# Antibody Fv variants against an Mtc1 family protein

Target, an Mtc1 family protein: MATWTWRFEKSDGAETEPAVEPEEFTTQGDAESWLGEYWKPLLAGGAEQVRLFEDATEIYGPMSLKAAEEA

Starting Fv, with heavy chain (HC) and light chain (LC) each numbered sequentially: VH: QVQLVQSGAEVKKPGASVKVSCKASGYTFTDFFMHWVRQAPGQGLEWMGNIFPKYGQTKYAPRLQDRVTMTRDTSTSTVYMELSSLRSEDTAVYYCARSAVGQPNNLAYWGQGTTVTVSS VL: DVVMTQSPLSLPVTLGQPASISCKSSQSLVSKSGGTGLNWFQQRPGQSPRRLIYEVSNRSSGVPDRFSGSGSGTDFTLKISRVEAEDVGVYYCMQYLSIQPTFGQGTRLEIK

Computed backbone of the complex, before any changes:
Amino acid sequence: MATWTWRFEKSDGAETEPAVEPEEFTTQGDAESWLGEYWKPLLAGGAEQVRLFEDATEIYGPMSLKAAEEA
Amino acid sequence: QVQLVQSGAEVKKPGASVKVSCKASGYTFTDFFMHWVRQAPGQGLEWMGNIFPKYGQTKYAPRLQDRVTMTRDTSTSTVYMELSSLRSEDTAVYYCARSAVGQPNNLAYWGQGTTVTVSS
Amino acid sequence: DVVMTQSPLSLPVTLGQPASISCKSSQSLVSKSGGTGLNWFQQRPGQSPRRLIYEVSNRSSGVPDRFSGSGSGTDFTLKISRVEAEDVGVYYCMQYLSIQPTFGQGTRLEIK
């Protein structure tokens, strides 16, 4: 079973420590649901974008956590 | 504000291909997933797949993966969905929809739809 | 595949009266972190779908207070406290917990 993880970054791609304790997931759906629940405190804590990994393989990203729709 | 403007209606014969465009504005195009959903006449909604425009990563519904291709042009902030080997059952309104922030599968904003009619 | 089942499929309502639409999923929509991936959409005649409710109960911007969502696990409800003429259309639930989002069959709301 693959392990799904997020990498947290500043907008320039520099890795940063997330304000919410990161987790490992067994499915992509669980990883994405976790992000959807915590993206606001992650952004408030300085994570500006994220990348999704399946084991060592980047699946997608960088995906910004900064958006106008919550303004 | 987020706006998604799609290309015009298409009439096709069985066996042909169709390519529908979705031009995005009001946000940073490369930062969000774009999804495609279709709706056959009198029927419900069927998810077709998505694309992340920054590098063009795609995921397709298994039923359609042999016939669907999604691409993008970052210089025009436009996503394309191409469906090949058309059948009459592909007659539908095709919608693009942008994801919500932090929730890549939450379809927050929708285009106006593109009617594709496949008839012999 | 997560199957979403709506009831009723057709809902005639008198203006000013409440309406309630049920959506049931074939498996729990609660993620490991406790979030619930369930949206409601409204599609007025001749228009594209519009997101009404996200994460079970959160109204999207511009959605009137008469719309509310509730539920947990596998059972979800969209309520309209007082139906207005502009509410005519088809309502869809959608799960987005799994890799592939899936929709309910839709509920057609009509004024009788």
């Amino acid at each position: 079973m693959a392990t799904w993880t997020w990498r947290f970054e500043k907008s320039d791609g520099a890795e940063t420590e997330p304000a919410v304790e990161p987790e490992e997931f067994t499915t992509q759906g669980d990883a994405e649901s976790w992000l959807g629940e915590y993206w606001k405190p992650l952004l408030a804590g300085g994570a500006e974008q994220v990348r999704l990994f399946e084991d060592a393989t980047e699946i997608y990203g960088p995906m910004s956590l900064k958006a106008a729709e919550e303004a | 504000q987020v706006q998604l403007v799609q290309s015009g209606a298409e009439v096709k014969k069985p066996g042909a291909s169709v390519k529908v465009s979705c031009k995005a504005s009001g946000y940073t195009f490369t930062d969000f997933f774009m999804h495609w959903v279709r709706q056959a006449p009198g029927q419900g909604l069927e998810w077709m797949g998505n694309i992340f425009p920054k590098y063009g990563q795609t995921k397709y519904a298994p039923r359609l993966q042999d016939r669907v291709t999604m691409t993008r042009d970052t210089s025009t902030s436009t996503v394309y969905m191409e469906l090949s080997s058309l059948r009459s059952e592909d007659t539908a309104v095709y919608y693009c929809a942008r994801s919500a922030v932090g929730q890549p599968n939450n379809l927050a904003y929708w285009g106006q739809g593109t009617t594709v009619t496949v008839s012999s | 595949d997560v199957v979403m089942t709506q009831s009723p499929l057709s809902l005639p309502v008198t203006l000013g009266q409440p309406a309630s639409i049920s959506c049931k999923s074939s498996q729990s929509l609660v993620s490991k972190s406790g979030g619930t991936g369930l949206n409601w959409f409204q599609q007025r005649p001749g228009q594209s779908p519009r997101r009404l409710i996200y994460e079970v109960s959160n109204r999207s911007s511009g959605v009137p207070d008469r719309f509310s969502g509730s539920g947990s696990g596998t059972d979800f409800t969209l309520k309209i406290s007082r139906v207005e003429a502009e509410d005519v259309g088809v309502y869809y639930c959608m799960q987005y917990l799994s890799i592939q989002p899936t929709f309910g069959q839709g509920t057609r709301l009509e004024i009788k």

All structures and binding outcomes here were predictions, with no measurements behind them.

## HC lysine 59 to phenylalanine and HC glycine 102 to phenylalanine

In the starting design, the first reference, HC Lys59 grazed target Gln28, and HC Gly102 shared a backbone hydrogen bond with target Gly36. With both mutated, computed binding went down sharply. No reliable complex emerged, so neither mutation could be singled out, although a ring may not have fitted where glycine approached so closely.

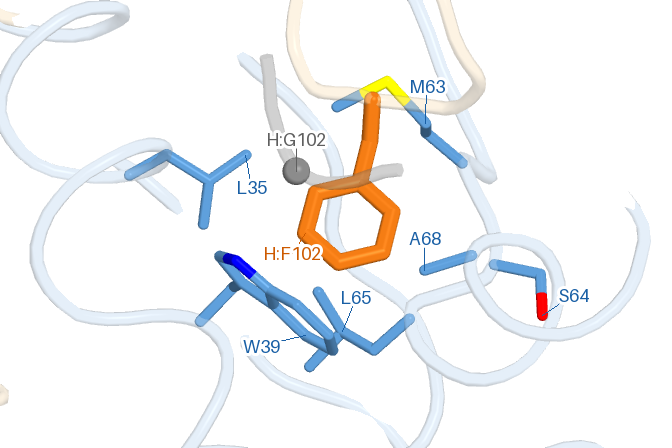
HC glycine 102 to phenylalanine near target Leu35, Trp39 and Met63, with the old residue gray, the new orange and the target blue. Dashes in these pictures mark polar contacts in a single prediction; the discussion ignores those that don't recur across predictions.

## HC glutamine 57 to histidine

HC Gln57 lay lightly against target Ile59, Tyr60 and Gly61. The histidine variant underperformed in silico. Only a faint contact with target Ile59 remained, suggesting that flexible glutamine followed this strand better.

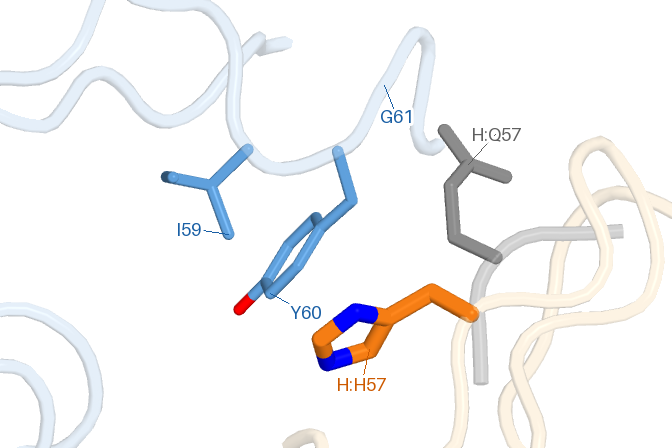
HC glutamine 57 to histidine, with target Ile59, Tyr60 and Gly61.

## LC serine 31 to arginine

LC Ser31 skimmed target Asp30, Ser33 and Glu37. Arginine left predicted affinity about level and was not kept. It formed a salt bridge with target Glu37 and a hydrogen bond to the target Ser33 backbone, but LC Lys32 and LC Ser33 lost contacts, perhaps cancelling the gain.

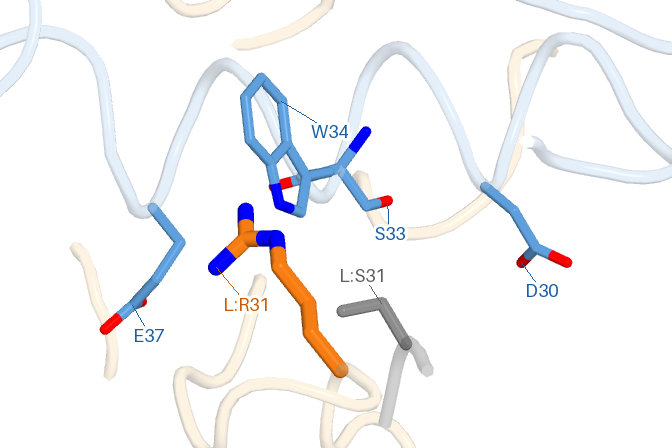
LC serine 31 to arginine, with target Asp30, Ser33, Trp34 and Glu37.

## HC lysine 59 to histidine

HC Lys59, just within reach of target Gln28, was now mutated alone. The variant was predicted to bind more weakly. Histidine held no stable contact, and LC Ser33 lost its hydrogen bond to target Glu37. Lysine's length or charge may have mattered.

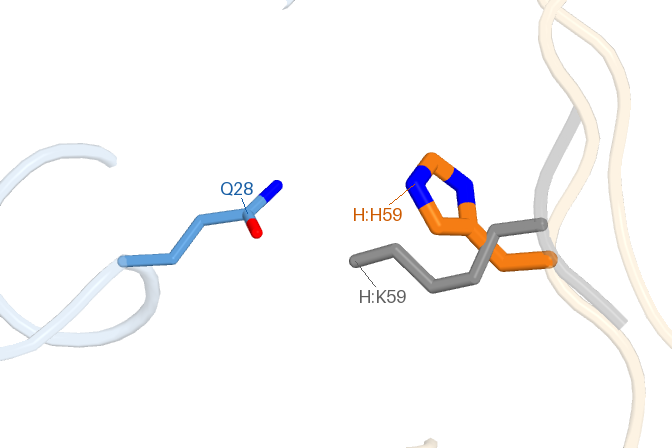
HC lysine 59 to histidine, with target Gln28.

## HC asparagine 105 to histidine

HC Asn105 hydrogen-bonded to target Glu32. With histidine, computed binding hardly moved, and the reference stood. The ring kept that bond and rested against the glutamate, so either polar side chain seemed adequate.

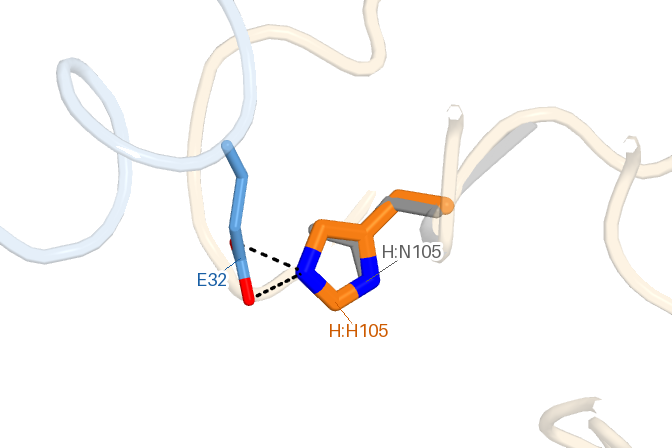
HC asparagine 105 to histidine, with target Glu32.

## LC leucine 97 to lysine

LC Leu97 brushed target Gly29, Asp30 and Ser33. The lysine variant roughly matched the reference in silico and was set aside. Lysine made the same marginal contacts and no salt bridge with target Asp30, which may explain why its charge added little.

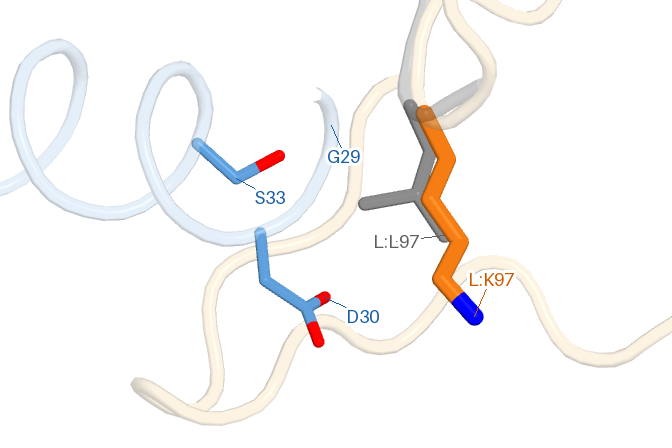
LC leucine 97 to lysine, with target Gly29, Asp30 and Ser33.

## HC tyrosine 55 to lysine

HC Tyr55 made only glancing contact with target Gly61 and Pro62. Predicted affinity rose with lysine, and this variant became the reference. HC Lys55 formed a salt bridge with target Glu58, which apparently outweighed repulsion from nearby target Arg51.

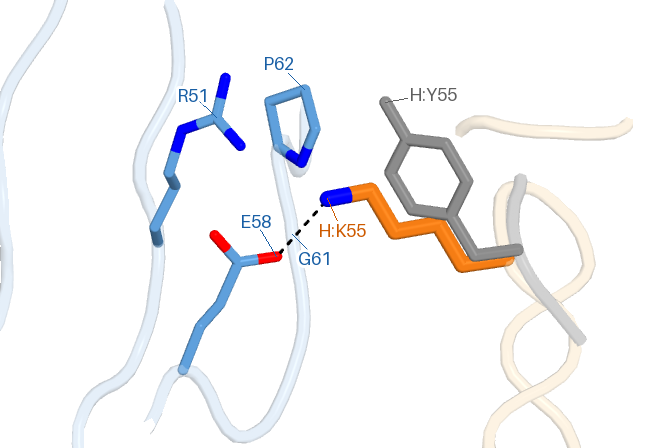
HC tyrosine 55 to lysine, with target Arg51, Glu58, Gly61 and Pro62.

## HC phenylalanine 32 to valine and HC lysine 55 to leucine

HC Phe32 rested on target Ala67, while HC Lys55 paired with target Glu58. Computed binding went down when both were replaced. The smaller valine scarcely reached the alanine, and uncharged leucine gave up the salt bridge. Either loss could have been responsible.

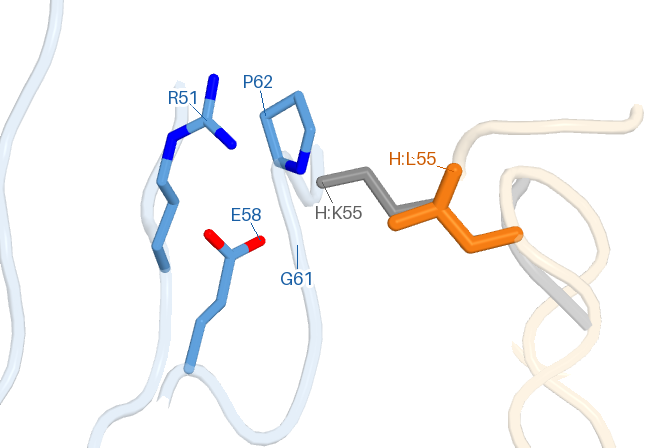
HC lysine 55 to leucine, with target Arg51, Glu58 and Gly61.

## HC phenylalanine 52 to methionine

HC Phe52 covered target Gly61, Pro62 and Met63. Predicted affinity was essentially unchanged with methionine, so phenylalanine stayed. Methionine lay against target Met63 alone, and HC Lys54 lost its hydrogen bond. New bonds from HC Gln57 to target Glu58 and Gly61 possibly compensated.

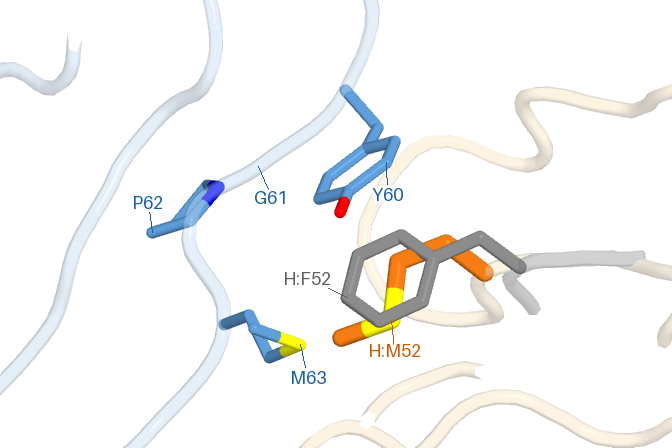
HC phenylalanine 52 to methionine, with target Gly61, Pro62 and Met63.

## HC alanine 100 to glutamine and LC glycine 37 to glutamate

Neither HC Ala100 nor LC Gly37 had a lasting target contact. The double variant outperformed the reference in silico, and both mutations were carried forward. LC Glu37 pressed against target Ser33 and hydrogen-bonded to it, whereas HC Gln100 found no steady partner. The new bond was a plausible contributor, but neither mutation was tested alone.

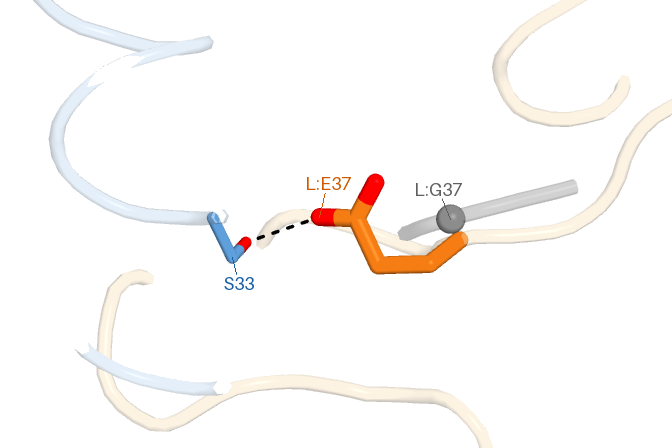
LC glycine 37 to glutamate, with target Ser33.

## LC leucine 97 to glutamine

LC Leu97 still sat loosely beside target Gly29, Asp30 and Ser33. The glutamine variant was predicted to bind more tightly and became the reference. Glutamine only grazed target Gly29 and Ser33, so local contacts did not explain the result. Elsewhere, some contacts were lost, while HC Val2, HC Gly26 and HC Phe32 gained others along the target's tail, from Glu69 to Ala71.

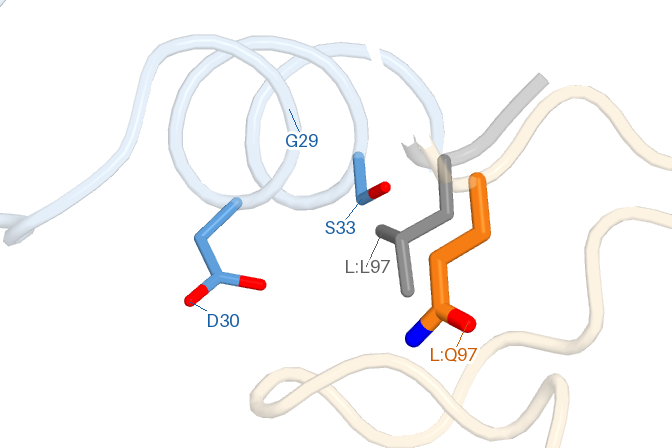
LC leucine 97 to glutamine, with target Gly29, Asp30 and Ser33.

## HC tyrosine 27 to isoleucine

HC Tyr27 skirted the target's tail from Ala68 to Ala71. Predicted affinity fell with isoleucine. The new residue made no persistent contact, and HC Gly26 lost its backbone hydrogen bond with target Ala71. Tyrosine may have helped hold the tail in place despite its light touch.

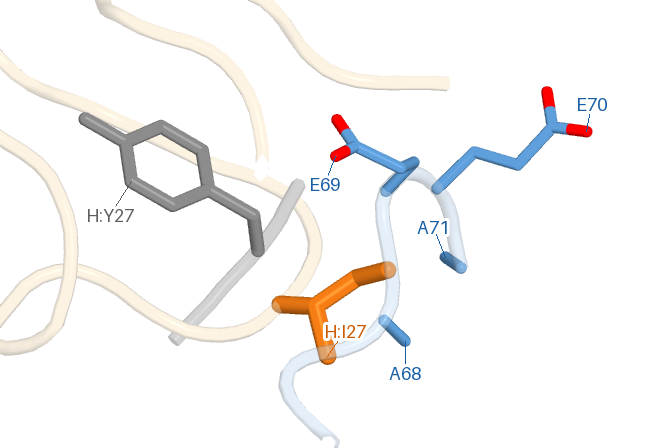
HC tyrosine 27 to isoleucine, with target Ala68 through Ala71.

## HC phenylalanine 33 to tyrosine

HC Phe33 nestled against target Tyr60 and Met63. The tyrosine variant underperformed by a wide margin in silico. Its ring kept target Tyr60 but lost Met63, and several tail contacts disappeared. The added hydroxyl probably fitted poorly into this closely packed, nonpolar patch.

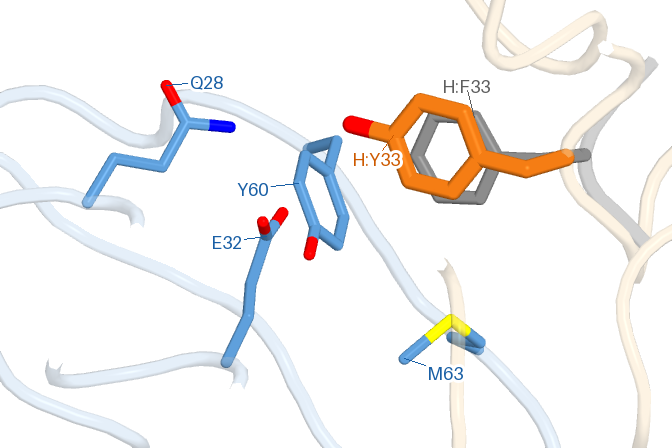
HC phenylalanine 33 to tyrosine, with target Gln28, Glu32, Tyr60 and Met63.

## HC tyrosine 27 to phenylalanine and HC lysine 54 to arginine

HC Tyr27 bordered the target's tail, and HC Lys54 leaned on target Pro62 while hydrogen-bonding to its backbone. Computed binding went down for the pair. Arginine preserved both proline contacts, but phenylalanine lost touch with the tail, and the HC Gly26 bond again vanished. This hinted at a role for the tyrosine hydroxyl, though a cost from arginine could not be excluded.

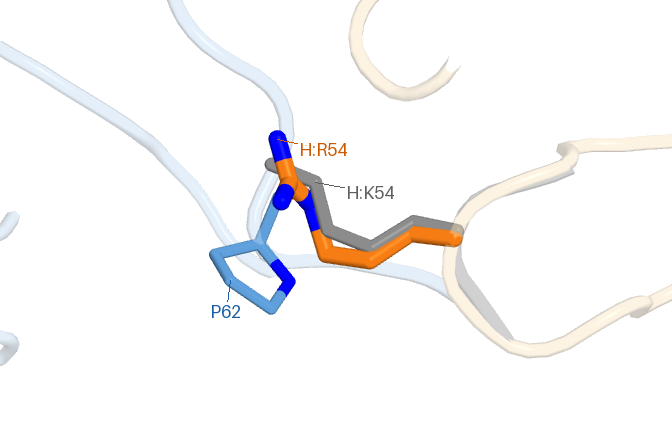
HC lysine 54 to arginine, with target Pro62.

## HC phenylalanine 52 to asparagine

HC Phe52 spanned the target loop from Gly61 to Met63. With asparagine, predicted affinity fell steeply. The small polar side chain only skimmed target Tyr60, Gly61 and Pro62, and HC Lys54 lost its hydrogen bond. Since methionine had been tolerated despite losing that same bond, missing hydrophobic bulk was the likelier cause.

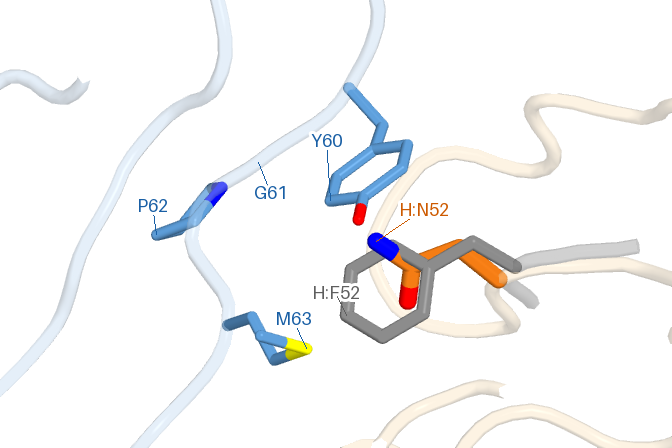
HC phenylalanine 52 to asparagine, with target Tyr60 through Met63.

## HC valine 101 to phenylalanine and LC glycine 35 to tyrosine

HC Val101 sat against target Trp39, Leu65 and Glu69, its backbone hydrogen-bonding to the glutamate, while LC Gly35 brushed target Glu37. The variant was predicted to bind far more weakly. Both rings found contacts, phenylalanine with target Trp39, Ser64 through Ala67 and Glu70, and tyrosine with target Gly36 and Glu37. However, contacts with target Glu69 and Ala71 were lost. Bulk at either site may have shifted the fit.

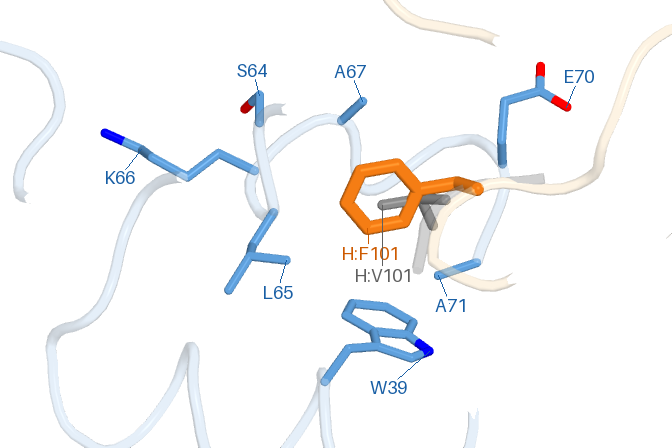
HC valine 101 to phenylalanine, with target Trp39, Leu65, Ala67 and Glu70.

## HC phenylalanine 52 to tyrosine and HC valine 101 to threonine

HC Phe52 lay over target Gly61 to Met63, and HC Val101 met target Trp39, Leu65 and Glu69. With a hydroxyl introduced at each site, the variant underperformed in silico. Most packing survived, and tyrosine and threonine added hydrogen bonds to the backbones of target Pro62 and Ala67, respectively. At one or both sites, the bond perhaps failed to repay the cost of removing water from a polar group.

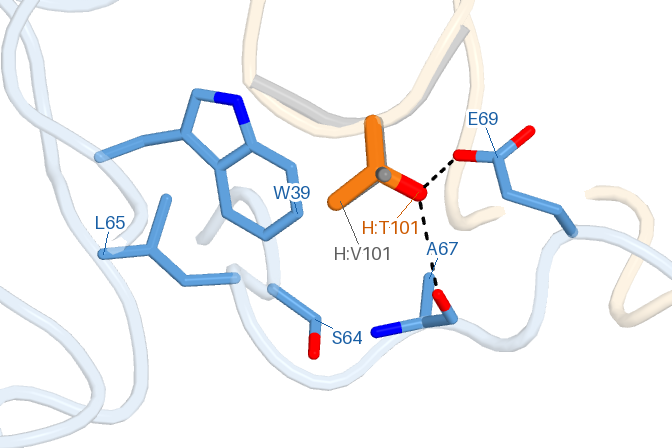
HC valine 101 to threonine, with target Trp39, Leu65, Ala67 and Glu69.

## The final design

The best design carried HC tyrosine 55 to lysine, HC alanine 100 to glutamine, LC glycine 37 to glutamate and LC leucine 97 to glutamine. It was predicted to bind far more tightly than the start, with a confidently modelled interface.

Final Fv: VH: QVQLVQSGAEVKKPGASVKVSCKASGYTFTDFFMHWVRQAPGQGLEWMGNIFPKKGQTKYAPRLQDRVTMTRDTSTSTVYMELSSLRSEDTAVYYCARSQVGQPNNLAYWGQGTTVTVSS VL: DVVMTQSPLSLPVTLGQPASISCKSSQSLVSKSGGTELNWFQQRPGQSPRRLIYEVSNRSSGVPDRFSGSGSGTDFTLKISRVEAEDVGVYYCMQYQSIQPTFGQGTRLEIK

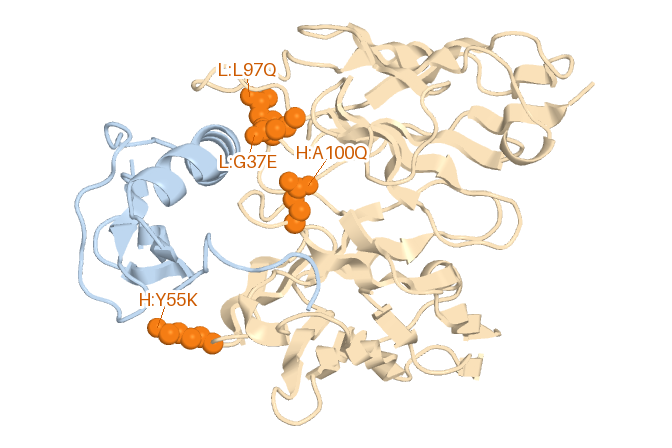
The final complex, with the target pale blue, the binder pale orange and side chains that differ from the start as orange spheres.

## What the predictions favored

Over target Tyr60 to Met63, the predictions favored hydrophobic side chains: phenylalanine at HC 33 and phenylalanine or methionine at HC 52. The best design also retained compact HC Val101 against target Trp39 and Leu65, and HC Gly102 bonded to the target Gly36 backbone.

Around this core, they favored complementary polar partners: HC Lys55 for target Glu58, HC Arg98 for target Glu69, HC Lys54 for the target Pro62 backbone, and asparagine or histidine at HC 105 for target Glu32. LC Glu37, facing target Ser33, was favored together with HC Gln100. Tyrosine at HC 27, lysine at HC 59 and glutamine at HC 57 and LC 97 were preferred despite modest contacts.

The predictions argued against adding polarity to the hydrophobic core, and against paired mutations that put aromatic rings at HC 101 or HC 102. Extra contacts did not reliably raise computed binding, particularly when existing ones were displaced.